Designing a minibinder for the 10 kDa chaperonin of Phytoplasma

Target sequence: MLIKPLKDYVVIKNKEEKKNTNSIILKLQNQKQENNCTGIVVSCGPEASKEIQPNYEVVYENYAGTKITIEKEEYLILKTDKIIALLV

Starting binder: SRSMEEVERIVAERARRRARKPRRFRHRFRLRNGRTVILLANFKKGGNDDEEIRRKIRALLNAIRIIFRRN

This is the structural model for those sequences.
Amino acid sequence: MLIKPLKDYVVIKNKEEKKNTNSIILKLQNQKQENNCTGIVVSCGPEASKEIQPNYEVVYENYAGTKITIEKEEYLILKTDKIIALLV
Amino acid sequence: SRSMEEVERIVAERARRRARKPRRFRHRFRLRNGRTVILLANFKKGGNDDEEIRRKIRALLNAIRIIFRRN
């Protein structure tokens, strides 16, 4: 399923972190602030920054954007300015 | 490659200077595993208030920490 965002929006699919749920001791400070701030770019709007490409791993502002569910898959739609880092 | 603390210091200083002018902040560095990190922030045309600048810098530093922790 291809989502085609408008303007400078970007569609992100969050990375699954199910494996780390059994680390009770590590849930101290490390789990306080972050859980869904990385993901993989699925699609970019026509005005999105050219540096942001599909399949790049990104870090985005916590709690930003709007979550949608399509065909039982959850995606996050963000404006470009909410993406803070790319890993290339 | 630089340490996390050195990257944090450089990024914070450069971002504060960039926030004085309306333009895009961009900083690139490499991790020891060979991956390249590109940090991004937009500073509004016409300037930003102090709280917005602090929020953007905090977001940049937090991203650096997440990246180093995972790589």

Every structure and every effect on binding described here is predicted by computation, not measured.

What do the binder swaps R35Y/T36Y/I66F do to the starting design, the first parent sequence? They are predicted to destabilize the complex severely. In the parent's second strand, R35 forms a salt bridge with target E57 and T36 makes a backbone hydrogen bond to target V88, while I66 in the second helix touches target C37. The variant has no reliable bound structure, so any of the aromatic rings could be responsible. The parent stays.

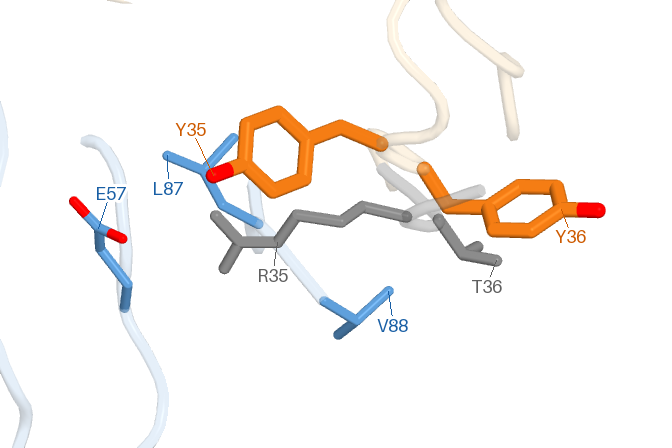
T36Y and R35Y near target E57, L87 and V88, with old side chains gray, new ones orange and target residues blue. Each close-up shows one of several predicted models, with close polar atoms joined by dashes; a bond that most other predictions lack is treated as absent in the text.

How does V11A/A59L/L60Q/I66L fare? It ranks far lower, again without a trustworthy pose. The parent's A59 and L60 rest on target I84 from the second helix. Polar glutamine may suit that greasy spot poorly, although the swaps cannot be separated.

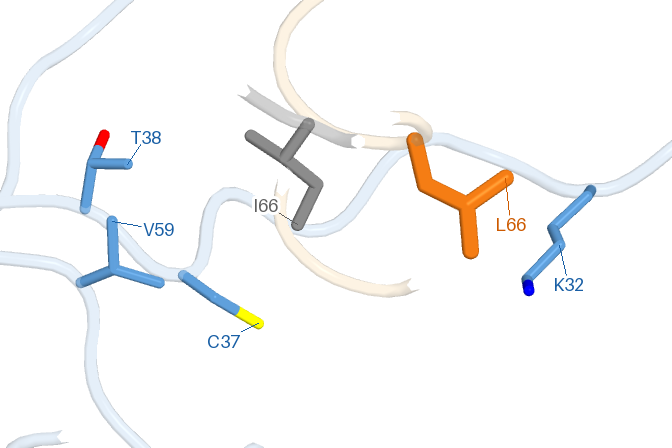
I66L near target K32, C37, T38 and V59.

What about V11A/R14A/K21R/R32P, in the first helix and a loop? This design underperforms in silico. None of these positions holds a steady target contact before or after, yet the binder shifts, and I38, L39 and A63 lose their packing on target L86, A85 and I84, respectively. The cause is presumably indirect, perhaps proline reshaping the loop.

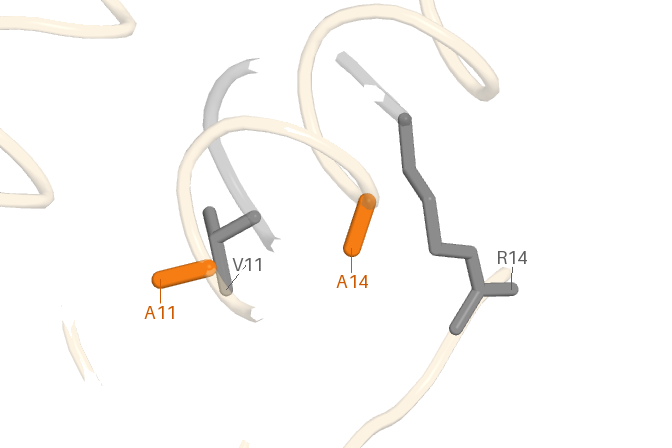
V11A and R14A, with the old binder laid onto the new pose and no target residue close enough to draw.

What is expected of R24L/R35N/R55N? It should be a much weaker binder, by prediction. Position 24 makes no lasting contact either way, but R35 and R55 give up their salt bridges to target E57 and E61. Short, neutral asparagine has neither arginine's reach nor its charge, which probably explains the drop.

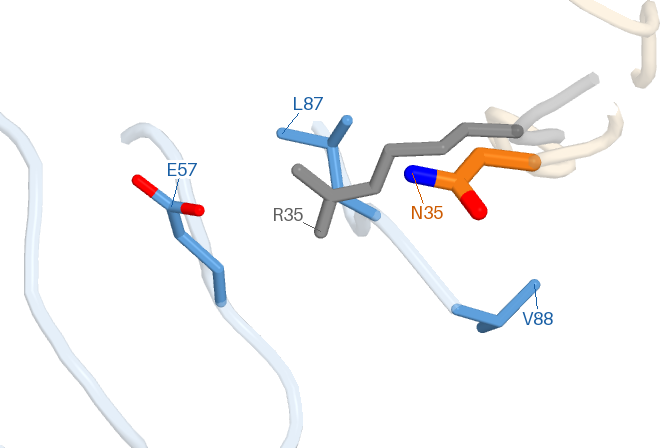
R35N near target E57, L87 and V88.

How does the second helix take N62E/A63V/I67R? The swaps are predicted to diminish binding sharply. I67 lay against target V59 and L87, whereas arginine hydrogen-bonds to target T38, a partner that binder R70 loses as the pose moves. V63 keeps target V59 but leaves I84. Polar bonding seems a poor exchange for this hydrophobic packing.

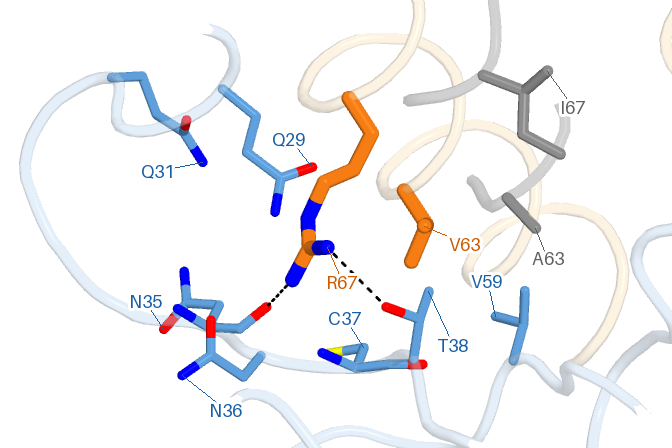
I67R and A63V near target N36, T38 and V59, with the old binder laid onto the new pose.

What follows from R35F/V37L/I38F in the second strand? The design ranks far lower, and no dependable complex emerges. The parent's I38 both packs against target L86 and pairs with its backbone, while V37 only grazes target L86 and L87. Added bulk might disturb this fit, and F35 cannot form a salt bridge.

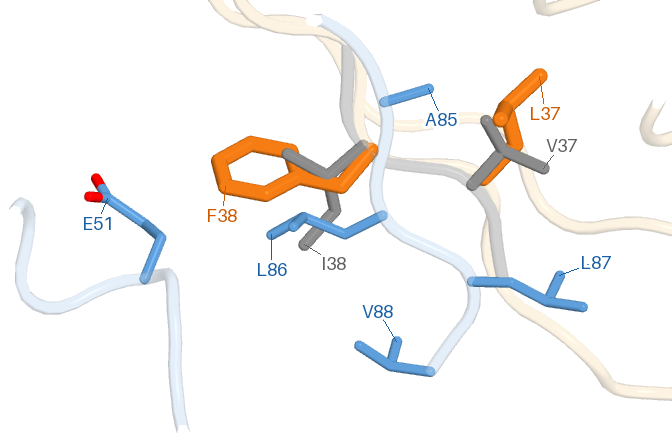
I38F and V37L near target A85, L86, L87 and V88.

Where does R24M/T36V/L39H/L40G land? It underperforms badly in silico, with its placement unresolved. The parent's L39 covers target A85, and L40 covers target L86 while bonding to the backbone of target I84. Glycine removes that side chain and is a poor strand former, so it may loosen the pairing.

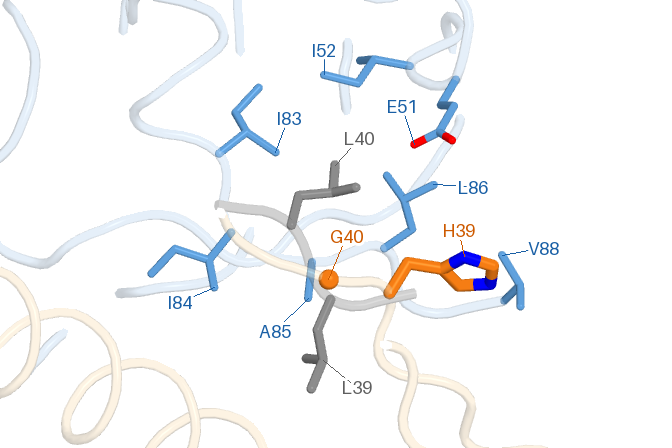
L39H and L40G near target I84, A85 and L86.

What happens with R24K/V37L/I67E? The complex is predicted to be strongly destabilized. L37 gains packing on target A85 and L87, but E67 leaves target V59 and only brushes L87. Binder I38, L39 and A63 also lose packing. A charge beside these nonpolar target residues is a likely liability.

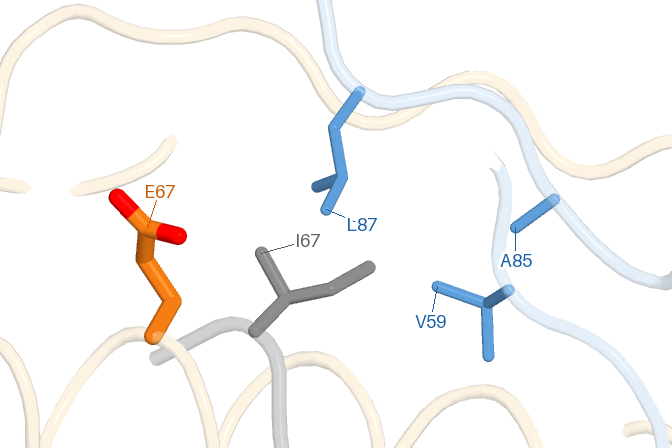
I67E near target V59, A85 and L87.

How does R26N/R35M/L40E/I67M compare with the parent? It is expected to be a far weaker binder. The salt bridges from R26, in the first strand, to target E51 and from R35 to target E57 disappear. E40 keeps its backbone bond but leaves target L86 and probably repels target E51, while M67 finds no steady partner. Binder K56 picks up target E61, apparently too little to compensate.

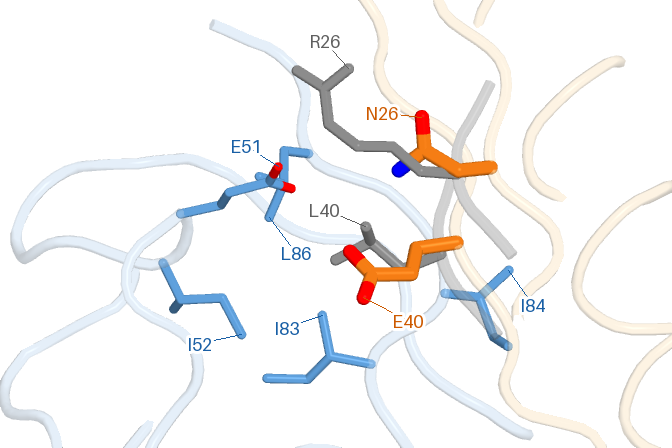
L40E and R26N near target E51, I84 and L86.

What is the effect of R26A/I38M/R55H/I66F? The combination is predicted to diminish binding. M38 preserves the packing and backbone bond with target L86. However, A26 and H55 lose the salt bridges to target E51 and E61, and F66 loses target C37. These losses look more responsible than the methionine.

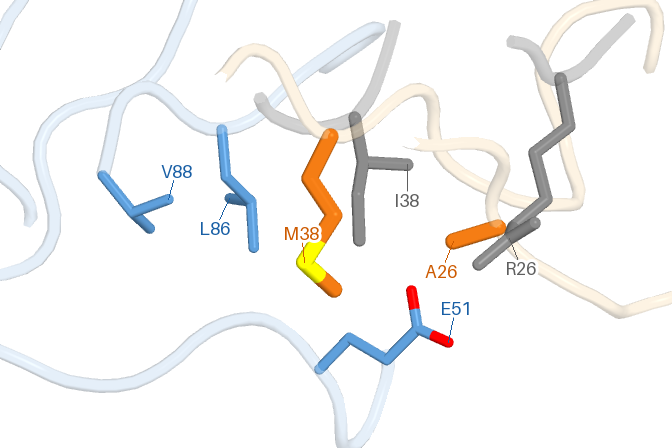
I38M and R26A near target E51, L86 and V88.

How does L40I/A63R/I67G/R70E perform? It ranks far lower and yields no credible pose. In the parent, A63 and I67 cover target V59, I84 and L87, and R70 hydrogen-bonds to target T38. A bulky charge at 63 and a helix-weakening glycine at 67 plausibly spoil that face.

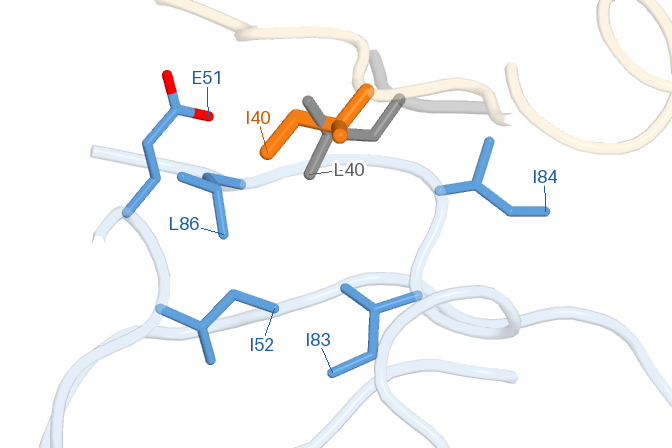
L40I near target E51, I84 and L86.

What comes of R18A/R28E/D50E/A59L? These swaps are predicted to stabilize the complex, and the design becomes the parent sequence. Alanine at 59 touched target I84, and the longer leucine reaches target E61 as well. The other positions make no steady contact. The extra packing may help, but A59L also appeared in a design that ranked far lower, and reduced positive charge could contribute.

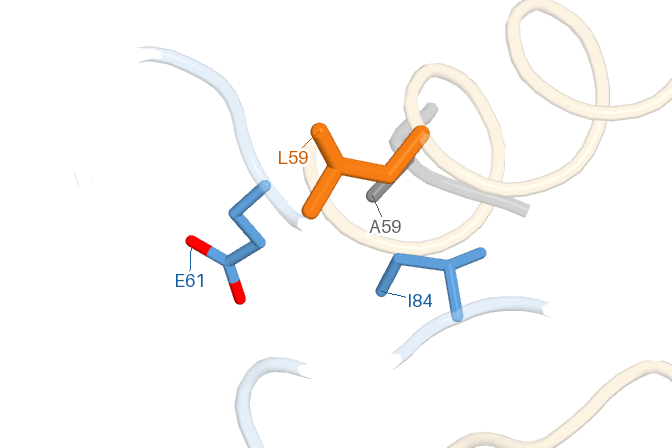
A59L near target E61 and I84.

How does R35K/I38L/R55A/I67V measure up to this new parent? It underperforms in silico. L38 retains target L86 and adds target E51, but the salt bridges to target E57 and E61 are gone, and the smaller V67 keeps target L87 without reaching V59. Lysine at 35 keeps the charge but not the bridge, suggesting that arginine's length or shape matters.

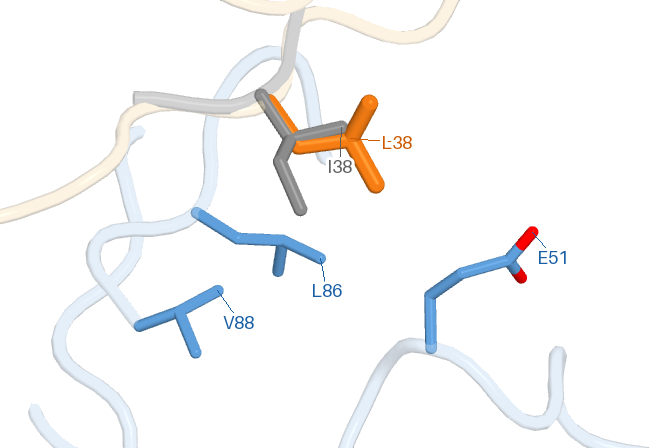
I38L near target E51, L86 and V88.

What does P22G/R23E/R58E bring? It is predicted to boost binding and is carried forward as the parent sequence. None of the swapped residues contacts the target steadily, but neighboring binder R24 gains a salt bridge to target E51. A more flexible loop might let it reach, and the binder also sheds more positive charge. No swap can be credited alone.

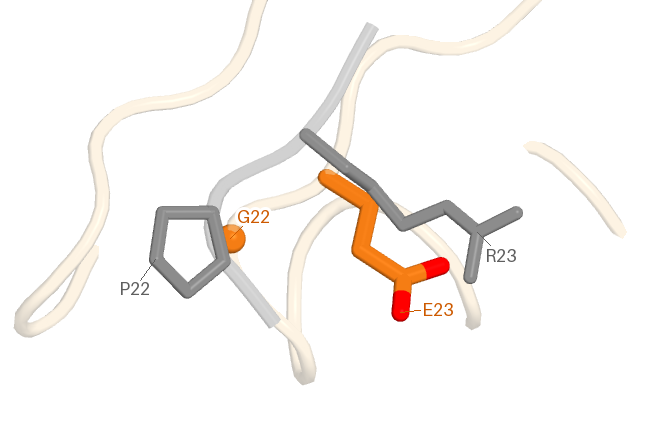
P22G and R23E, with no target residue close enough to draw.

How does I38V/L39I/I66T/I67A rank? It falls far below the parent. V38 holds on to target L86, but I39 only skims target A85, and A67 loses target V59. T66 drops the contacts that I66 makes in this parent with target E34 and N36. Binder L59 also comes off target I84, so thinner hydrophobic coverage is the likely cause.

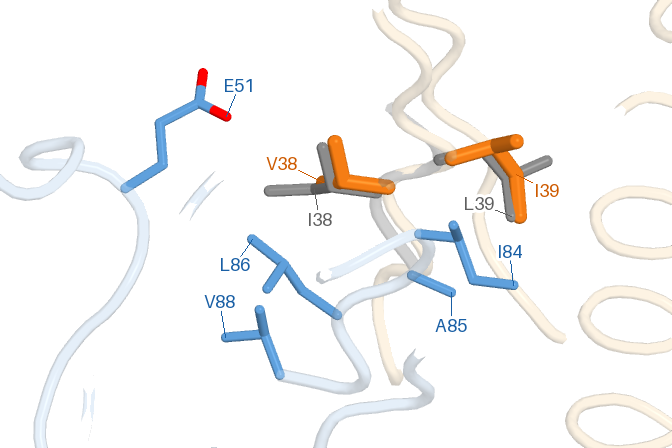
I38V and L39I near target I84, A85 and L86.

What results from N42L/L59A/A63M? The design is expected to be a weaker binder. L42, in a loop, gains target T80 and D81, and M63 adds target A85. Meanwhile A59 keeps target I84 but loses E61 and a backbone hydrogen bond to target N36. The pose shifts and binder L39, L40 and I67 lose packing, perhaps because methionine needs more room than alanine.

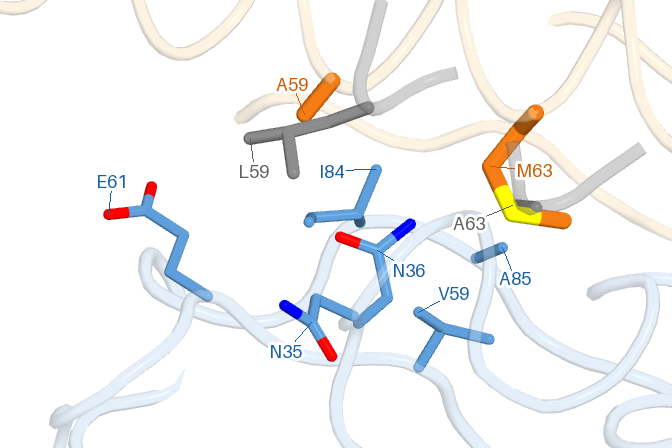
A63M and L59A near target N36, V59, E61, I84 and A85.

What about V37W/I38Y/L39Y/R69K? A large destabilization of the complex is predicted. W37 spreads over target V59, A85, L86 and L87, and Y38 adds target V88. Yet binder I67 loses target V59 and L87, possibly displaced by the tryptophan, and K69 lacks the salt bridge that R69 makes with target E34. Larger side chains can gain contacts at their neighbors' expense.

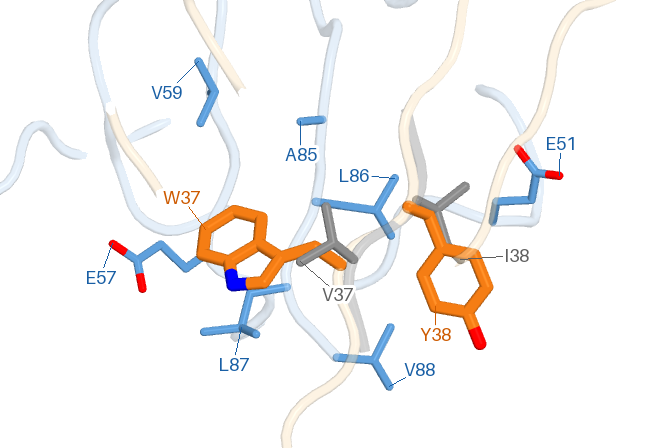
I38Y and V37W near target V59, A85, L86, L87 and V88.

How does L39R/N62D/I67L do? It underperforms by a wide margin in silico. R39 still lies on target A85, but brings a charge to a nonpolar site, and D62 makes only glancing contact. L67 keeps target L87 and misses V59. Target E57 also trades binder R35 for R70. The charge and the poorer packing may both be costly.

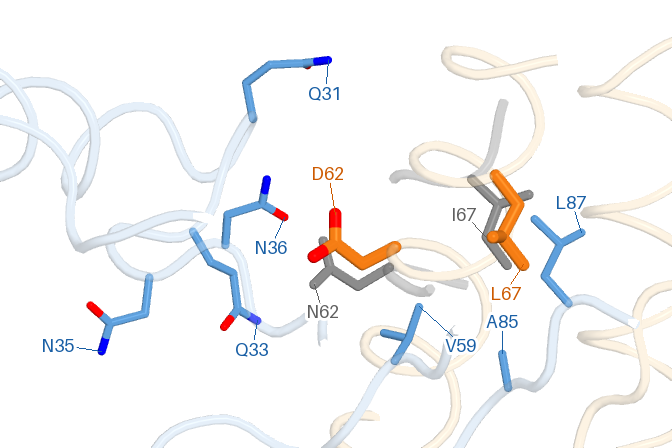
I67L and N62D near target Q33, V59 and L87.

What does R35K/R55E/L60M/N71G change? It is predicted to diminish binding, so the parent stays. M60 packs on target I84 as leucine did, and G71 gives up only a faint contact. K35 again misses target E57, which binder R70 picks up, while E55 loses target E61 and binder A63 slips off target I84. The replaced arginines are the likeliest explanation.

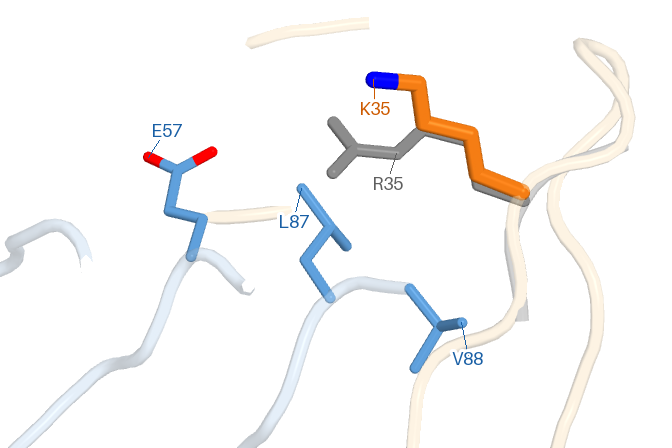
R35K near target E57, L87 and V88.

The best design overall combines R18A/R28E/D50E/A59L with P22G/R23E/R58E. It ranks far higher than the start, and its interface is predicted with confidence.

Best binder: SRSMEEVERIVAERARRAARKGERFRHEFRLRNGRTVILLANFKKGGNDEEEIRRKIELLLNAIRIIFRRN

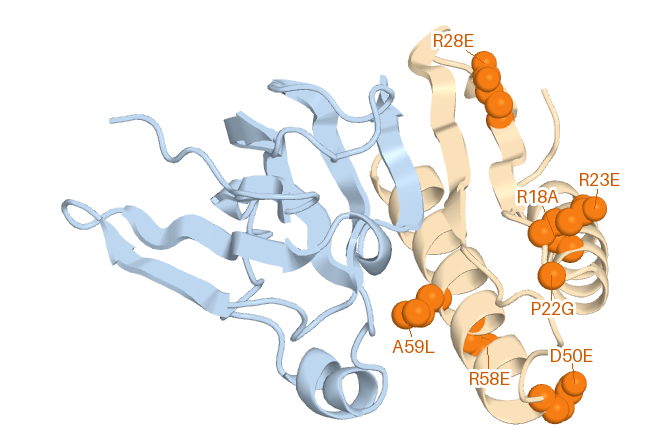
The whole final complex, with the target pale blue, the binder pale orange and side chains that differ from the start as orange spheres.

The predictions favor a binder strand whose positions 36, 38 and 40 pair with the backbone of target V88, L86 and I84. Medium-sized aliphatic side chains at binder 38 to 40 cover target A85 and L86. From the helix, the favored set is leucines at 59 and 60 against target I84, a small alanine at 63, and isoleucines at 66 and 67, the latter spanning target V59 and L87.

Around this core, the predictions favor arginines facing the target's glutamates: binder R24 and R26 for E51, R35 for E57, R55 for E61 and R69 for E34, with R70 bonding to target T38. They disfavor charges or glycine in the core, aromatic rings along the pairing strand, bulk at 63, and replacing R35 or I67 even conservatively. Both gains removed arginines that had no steady target contact. Since swaps always came in groups, each of these preferences remains an inference.